# Mutating an antibody against an Ensifer CSD domain-containing protein

We start with an antibody Fv whose heavy-chain and light-chain loops sit against a CSD domain-containing protein from Ensifer. Every structure and binding verdict here comes from computation rather than experiment.

The target: MITGTIMRFDFNRGYGFVQPEDGSRAVYVDARALYRSGIKSIFPGQTFRFEIWKDEKGRIAARNLRL

The starting design: VH: QVQLPESGPRLVKPSETLSLTCSVSGESITNIYALWTWIRQHPGKGLEWIGNINAFGETNYSPSLKTRLTISIDTSKNQFYLRLNSATAADTAVYYCARRGILYDRSTDTLKYEMVWGQGTTVTVSS VL: DIVMTQSPLSLPVTPGEPASISCRSSQSLLDSEGSNFLDWYLQKPGQSPQLLIYLASNRASGVPDRFSGSGSGTYFTLKISRVEAEDVGVYYCMQSLETPWTFGQGTKVEIK

Modelled complex:
Amino acid sequence: MITGTIMRFDFNRGYGFVQPEDGSRAVYVDARALYRSGIKSIFPGQTFRFEIWKDEKGRIAARNLRL
Amino acid sequence: QVQLPESGPRLVKPSETLSLTCSVSGESITNIYALWTWIRQHPGKGLEWIGNINAFGETNYSPSLKTRLTISIDTSKNQFYLRLNSATAADTAVYYCARRGILYDRSTDTLKYEMVWGQGTTVTVSS
Amino acid sequence: DIVMTQSPLSLPVTPGEPASISCRSSQSLLDSEGSNFLDWYLQKPGQSPQLLIYLASNRASGVPDRFSGSGSGTYFTLKISRVEAEDVGVYYCMQSLETPWTFGQGTKVEIK
């Protein structure tokens, strides 16, 4: 689990990016990951704990997001 | 089911402010997967997107209306609002509120999109 | 602004026959993930618009399978395999890739 901040989420396209606190590369997140994590409320600059994984398409992405 | 009745004055005088309320029922307006939207339809013409607002109050406005336009949200009342200043006859239209939303289908692990429209309210700008 | 152009603007139909409506956009409607942000709506007489197709080819919940959408990029088609009397109204395409979201002019479908 690492900590990061949501940078921008496009609510019509259904994806955005999380910036890790340690300054590493921003991580892709989509509405599926948010829904699977039970996230019901999100605002710009909100901090999450999450796992980085390589998804089925080979993208470096976030999963298991928690407040 | 989500319901989106529009309400407000049906007659507005030129130069006055056009104000409408969308009352959302069947869903919380704080749903982060929803964009609360205003669209209008001029007499005998097609549809024009006015703008939208999300649960955090972030807005997108039609550039042609932006200087006169305010869209706002009141989460405690489960409502969102349209305010269009300096009304003219060109603002005469049927006004719709709508919910653009993303749903997650667990069984297929996919996103689905919705667009649910209110019934519309006619606003006439006339002296 | 992305300009959406529909053809035809008027489409008289006979019940039981197929119908086809096209929509062209002045710019590609593909996002970086390969989705086309193009919807089709039907506005029946005296009613609000209703969503038929989202993301170019997906039927919305409750929409009969006689409706299908296809196309990608800048050219899209809505097909009705067998028109029914209840299908009359004005059909609109709409792009939601970029604000302002924009609609085509509408195609009026009516029984001849």

Numbering runs sequentially along each chain. The heavy-chain CDR-H3 loop lies along the target's helix, where Asp109 forms salt bridges with target Arg32 and Arg36. CDR-H1 and CDR-H2 cover the target's Phe11 and Ile42, while the light chain meets its Asn12, Arg13 and Tyr15. This is our first baseline, the best design so far, and a script chooses the mutations.

## Heavy-chain p.Ile32Val, light-chain p.Phe37Leu

This candidate is predicted to perform worse than the baseline. Valine keeps target Ile42 and picks up Phe11, but gives up Lys40 and Ser41. Leucine hardly reaches target Asn12 and Arg13, where the ring rested. Either shortening could be responsible.

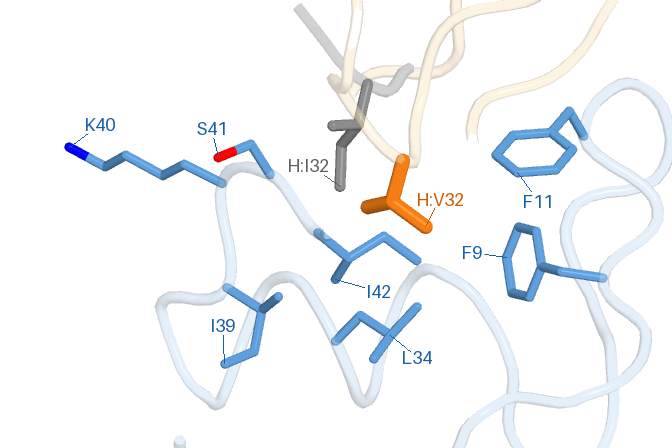
Heavy-chain p.Ile32Val near target Phe11 and Ile42, with the old side chain gray, the new one orange and target residues blue. These views use one predicted model apiece and draw its polar contacts as dashes; some don't hold up in repeat predictions, and the text doesn't count them.

## Light-chain p.Ser32Glu and p.Glu98Tyr

Predicted affinity shows no real departure from the baseline. Position 32 loses its hydrogen bond to target Tyr15, which therefore seems dispensable. Position 98 only grazes target Arg13, before and after.

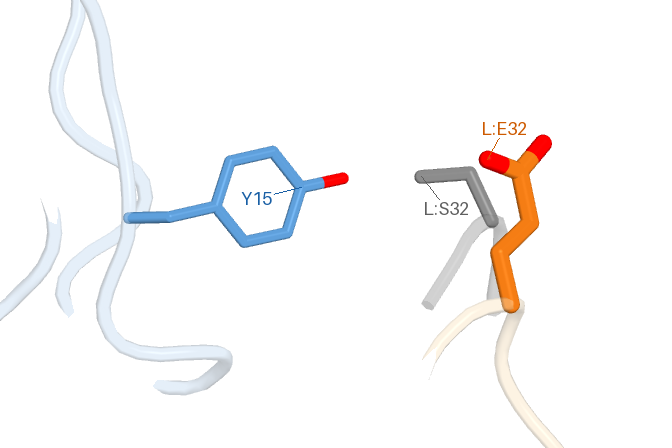
Light-chain p.Ser32Glu beside target Tyr15.

## Heavy-chain p.Ile32Arg and p.Ile102Met

This pair gives a binder modelled as about as tight as the baseline. Arginine surrenders the packing on target Lys40 through Ile42. Methionine keeps the backbone hydrogen bond to target Tyr35 and adds packing on Gly14 and Ala31, so loss and gain may cancel.

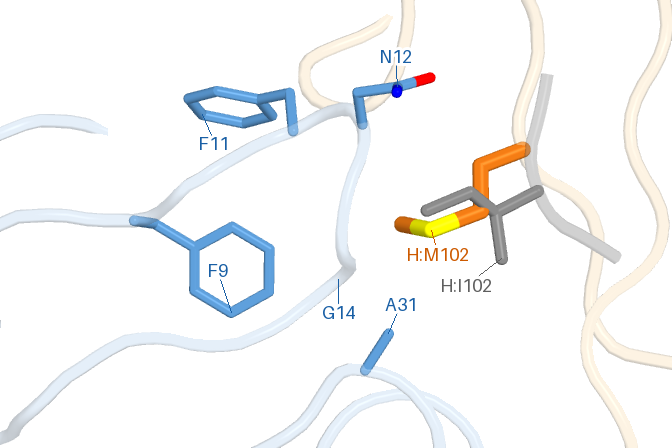
Heavy-chain p.Ile102Met near target Gly14 and Ala31.

## Heavy-chain p.Tyr113Asn, light-chain p.Asp31Pro

The computed effect on binding is detrimental. Tyr113 hydrogen-bonds to the backbone of target Asn12 and Arg13, and the shorter asparagine makes no lasting contact. Position 31 stays marginal, so I suspect the missing tyrosine.

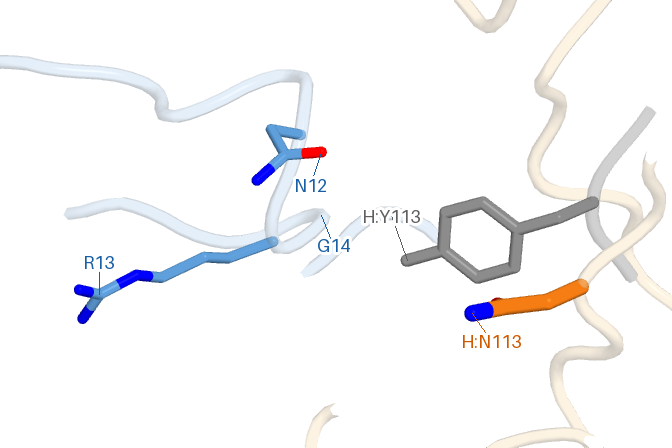
Heavy-chain p.Tyr113Asn beside target Asn12 and Arg13.

## Heavy-chain p.Phe56Arg, light-chain p.Leu97Asn

These mutations are predicted to make binding stronger. In CDR-H2, arginine trades packing on target Phe11, Ile42, Phe43 and Pro44 for a hydrogen bond to the Ile42 backbone. In CDR-L3, asparagine keeps the backbone bond to target Arg13 and replaces packing with another hydrogen bond.

Light-chain Asp31 also gains a salt bridge to target Arg13 and a hydrogen bond to Tyr15. Polar partners plausibly suit that arginine, though we cannot divide the credit. Both mutations enter the baseline.

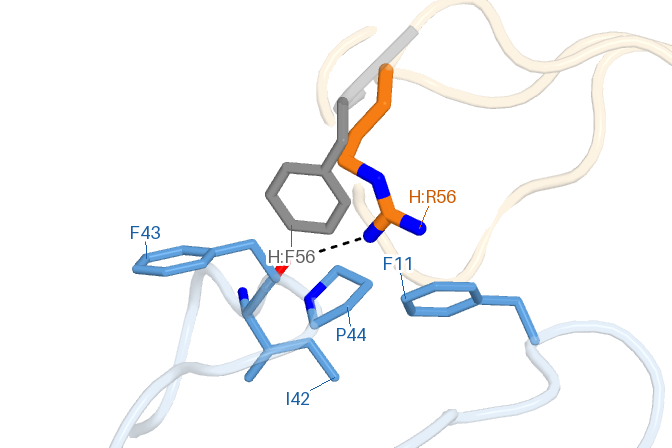
Heavy-chain p.Phe56Arg with target Phe11, Ile42, Phe43 and Pro44.

## Heavy-chain p.Tyr113Leu, light-chain p.Phe37Val

For this binder, the pair greatly hinders predicted binding. Both rings pack on target Arg13, and neither aliphatic replacement does. Leucine also cannot supply the tyrosine's hydrogen bond to that residue's backbone.

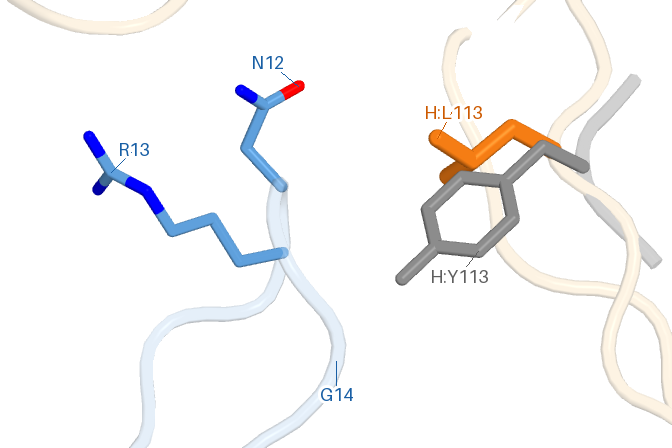
Heavy-chain p.Tyr113Leu near target Asn12 and Arg13.

## Light-chain p.Asp31Thr and p.Phe37Asp

This candidate performs far worse in the model, which finds no reliable pose. The mutations remove a salt bridge and a ring from target Arg13. An acid at position 37 apparently cannot compensate.

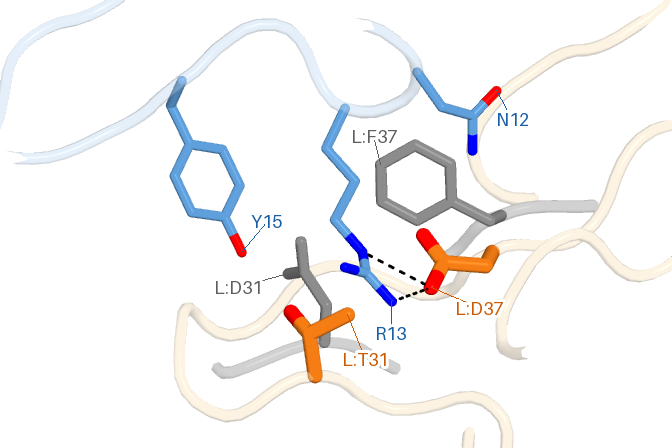
Light-chain p.Asp31Thr and p.Phe37Asp with target Arg13 and Tyr15.

## Heavy-chain p.Arg100Met, light-chain p.Asn97Tyr

Expected affinity declines steeply. Tyrosine keeps the backbone bond to target Arg13 but swaps asparagine's additional hydrogen bond for packing. Arg100 only brushes target Asn12 here, and methionine has no stable contact. These modest changes hardly explain the size of the drop.

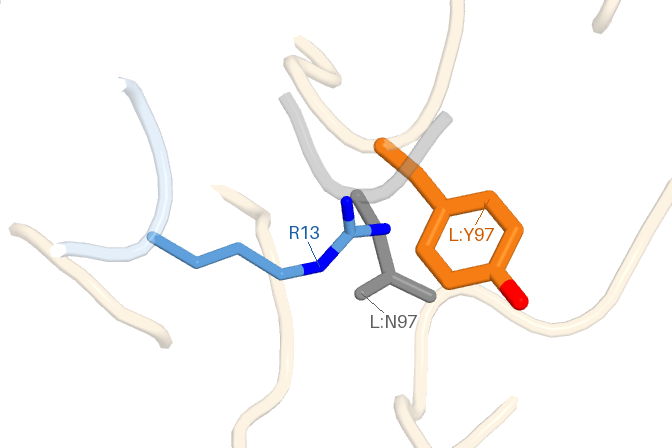
Light-chain p.Asn97Tyr beside target Arg13.

## Heavy-chain p.Tyr33Lys and p.Leu111Phe

Here we get a far looser predicted binder, with no trustworthy pose. In the baseline, Tyr33 packs on target Ala31, Leu34 and Tyr35, and Leu111 on Ala31 and Arg32. Lysine brings charge to a hydrophobic patch, and phenylalanine may crowd the helix.

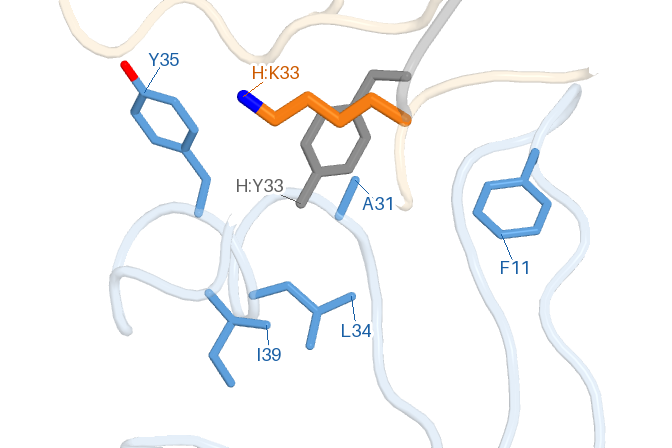
Heavy-chain p.Tyr33Lys with target Ala31, Leu34 and Tyr35.

## Heavy-chain p.Ile102His and p.Tyr104Ser

The modelled effect on binding is unfavorable. Histidine bonds to the target's Phe11 backbone and packs on Gly14, but the bond to Tyr35 goes. Serine loses the ring's coverage of target Arg32, Tyr35 and Arg36, and heavy-chain Asp109 loses its Arg32 salt bridge. The hold on the helix seems to suffer.

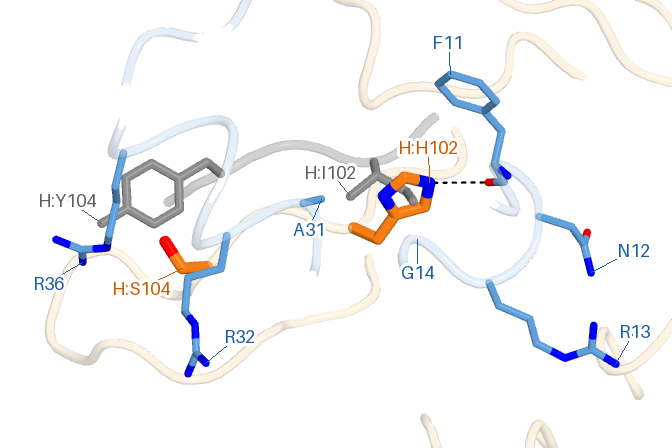
Heavy-chain p.Ile102His and p.Tyr104Ser with target Phe11, Gly14, Arg32 and Arg36.

## Heavy-chain p.Tyr113Ala, light-chain p.Phe37Trp

These mutations may leave binding much weaker, and no dependable pose emerges. Alanine can reproduce neither the tyrosine's hydrogen bond nor its packing on target Arg13. Tryptophan preserves a ring, but we cannot judge it separately here.

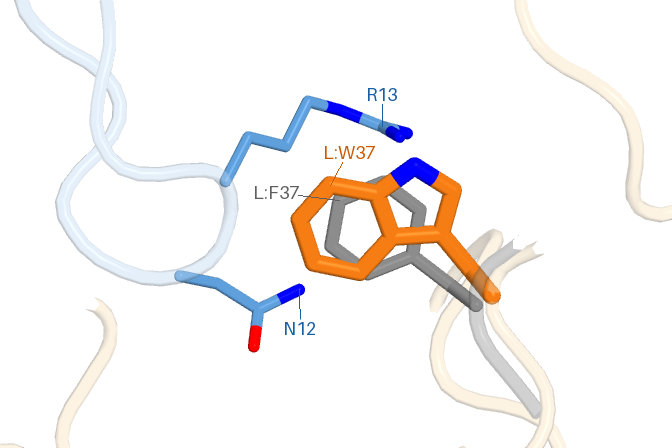
Light-chain p.Phe37Trp, laid onto the baseline's pose, beside target Asn12 and Arg13.

## Heavy-chain p.Tyr113Asp, light-chain p.Ser32Glu

This pair severely hinders computed binding. Aspartate loses target Arg13 despite its complementary charge, while position 32 stays peripheral. Since p.Ser32Glu appears in an earlier neutral candidate, the missing tyrosine is the likelier cause.

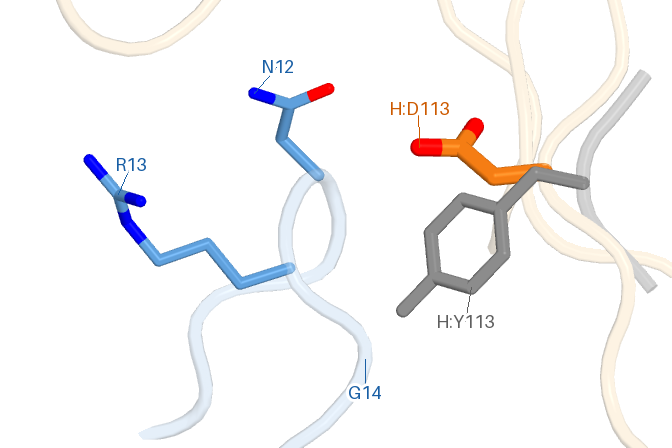
Heavy-chain p.Tyr113Asp near target Asn12 and Arg13.

## Heavy-chain p.Leu103Val and p.Leu111Phe

Against the target, this candidate is predicted to fare far worse, without a credible pose. Leu103 only skims target Tyr35, whereas Leu111 sits against Ala31 and Arg32. Suspicion falls again on p.Leu111Phe, although valine could disturb the loop.

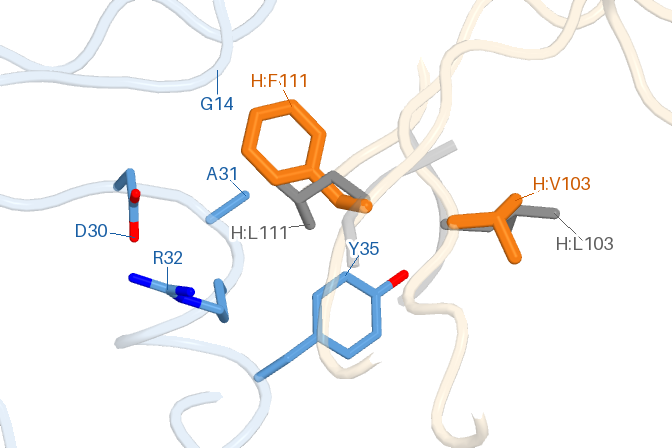
Heavy-chain p.Leu111Phe and p.Leu103Val with target Ala31, Arg32 and Tyr35.

## Heavy-chain p.Leu111Pro, light-chain p.Asp31Gly

Predicted affinity falls sharply, and the pose is uncertain. Proline replaces the leucine against the target helix and may distort CDR-H3. Glycine removes the carboxylate that engages target Arg13 and Tyr15. Either could suffice.

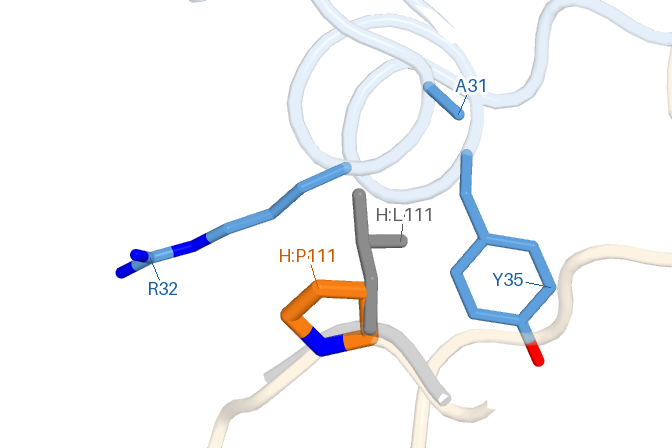
Heavy-chain p.Leu111Pro with target Ala31, Arg32 and Tyr35.

## Heavy-chain p.Tyr104Asn, light-chain p.Ser96Tyr

The resulting binder is modelled as looser than the baseline. Asparagine still packs on target Arg32 and Tyr35 but loses Arg36, and heavy-chain Ile102 loses its bond to Tyr35. Position 96 keeps its backbone bond to target Asn12, which points toward the smaller residue at 104.

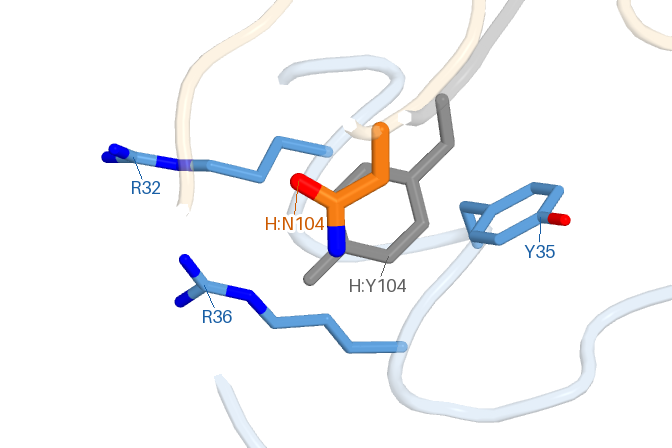
Heavy-chain p.Tyr104Asn beside target Arg32, Tyr35 and Arg36.

## Heavy-chain p.Tyr33Phe, light-chain p.Phe37Trp

The computed effect on binding is favorable. Phenylalanine loses the hydrogen bond to the target's Ile39 backbone yet keeps the packing on Ala31, Leu34 and Tyr35, suggesting that the ring is what matters. The broader tryptophan covers target Asn12 as well as Arg13, and heavy-chain Arg100 regains a hydrogen bond to Asn12.

Both mutations join the baseline. Notice that the earlier collapse with p.Phe37Trp now looks more attributable to its partner, p.Tyr113Ala.

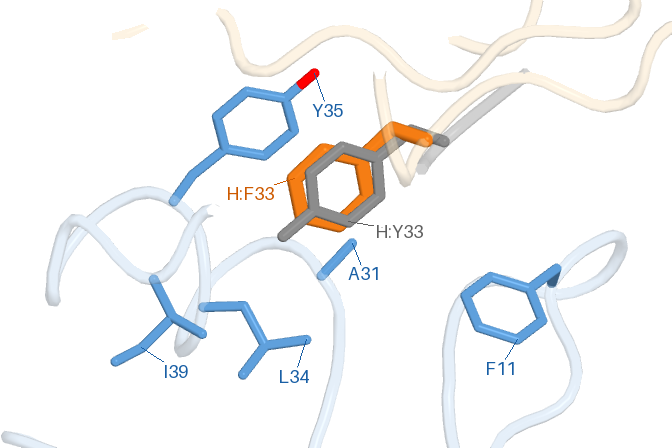
Heavy-chain p.Tyr33Phe with target Ala31, Leu34, Tyr35 and Ile39.

## Heavy-chain p.Gly101Tyr, light-chain p.Glu33Asp

These mutations are expected to make binding much weaker. Tyrosine adds a hydrogen bond to target Tyr35, but heavy-chain Asp109 loses its backbone bond to Arg32. Aspartate keeps the salt bridge to target Arg59 while losing Tyr28. The contacts explain little of so large a drop; perhaps CDR-H3 needs glycine's flexibility.

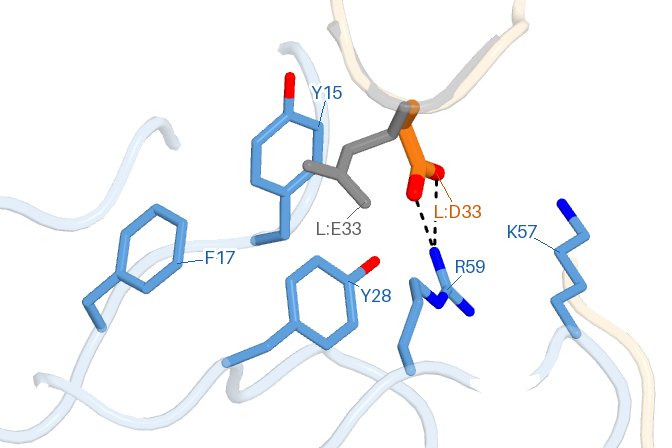
Light-chain p.Glu33Asp with target Tyr15, Tyr28 and Arg59.

## Heavy-chain p.Ile32Ser and p.Asn54His

For this binder, the pair helps predicted binding. Serine gives up target Lys40, keeps Ser41, and both packs on Ile42 and hydrogen-bonds to its backbone. Histidine packs on target Phe11, which asparagine scarcely reaches. Either gain could matter, and both mutations are carried forward.

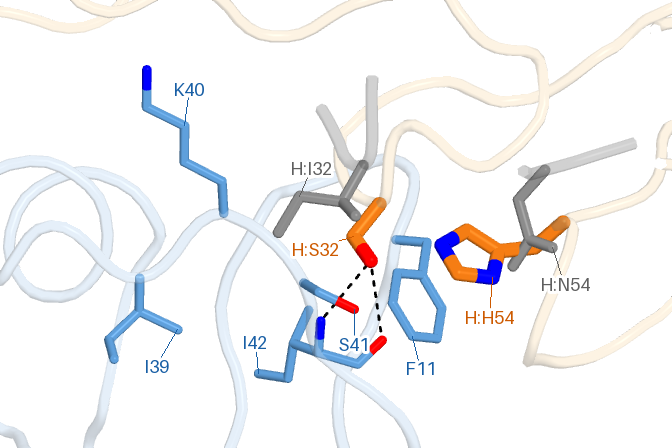
Heavy-chain p.Ile32Ser and p.Asn54His with target Phe11, Ser41 and Ile42.

## What this target wants

That last candidate is the best overall, with a confidently modelled interface and far better predicted binding than the start. It carries heavy-chain p.Ile32Ser, p.Tyr33Phe, p.Asn54His and p.Phe56Arg, plus light-chain p.Phe37Trp and p.Leu97Asn.

The final design: VH: QVQLPESGPRLVKPSETLSLTCSVSGESITNSFALWTWIRQHPGKGLEWIGNIHARGETNYSPSLKTRLTISIDTSKNQFYLRLNSATAADTAVYYCARRGILYDRSTDTLKYEMVWGQGTTVTVSS VL: DIVMTQSPLSLPVTPGEPASISCRSSQSLLDSEGSNWLDWYLQKPGQSPQLLIYLASNRASGVPDRFSGSGSGTYFTLKISRVEAEDVGVYYCMQSNETPWTFGQGTKVEIK

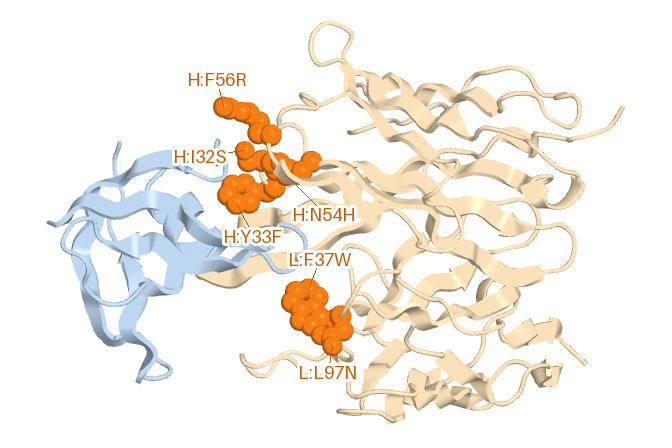
The final complex, target pale blue and binder pale orange, with side chains that differ from the start as orange spheres.

Around target Asn12 and Arg13, the predictions favor rings together with polar partners: heavy-chain Tyr113 and Arg100, and light-chain Trp37, Asp31 and Asn97. Along the target helix, they favor heavy-chain Phe33 and Leu111 for hydrophobic packing, Tyr104 for reach and Asp109 for the arginines. At the edges, they favor heavy-chain Ser32 for bonding to the target's Ile42 backbone, His54 against Phe11 and Arg56 against Phe43, with light-chain Glu33 reaching Tyr28 and Arg59.

Because mutations come in pairs, individual assignments remain inferences. Still, the predictions argue against shrinking heavy-chain Tyr113 or Tyr104, replacing heavy-chain Leu111 or Gly101, putting lysine at heavy-chain 33, and removing the ring at light-chain 37 or the acid at light-chain 31.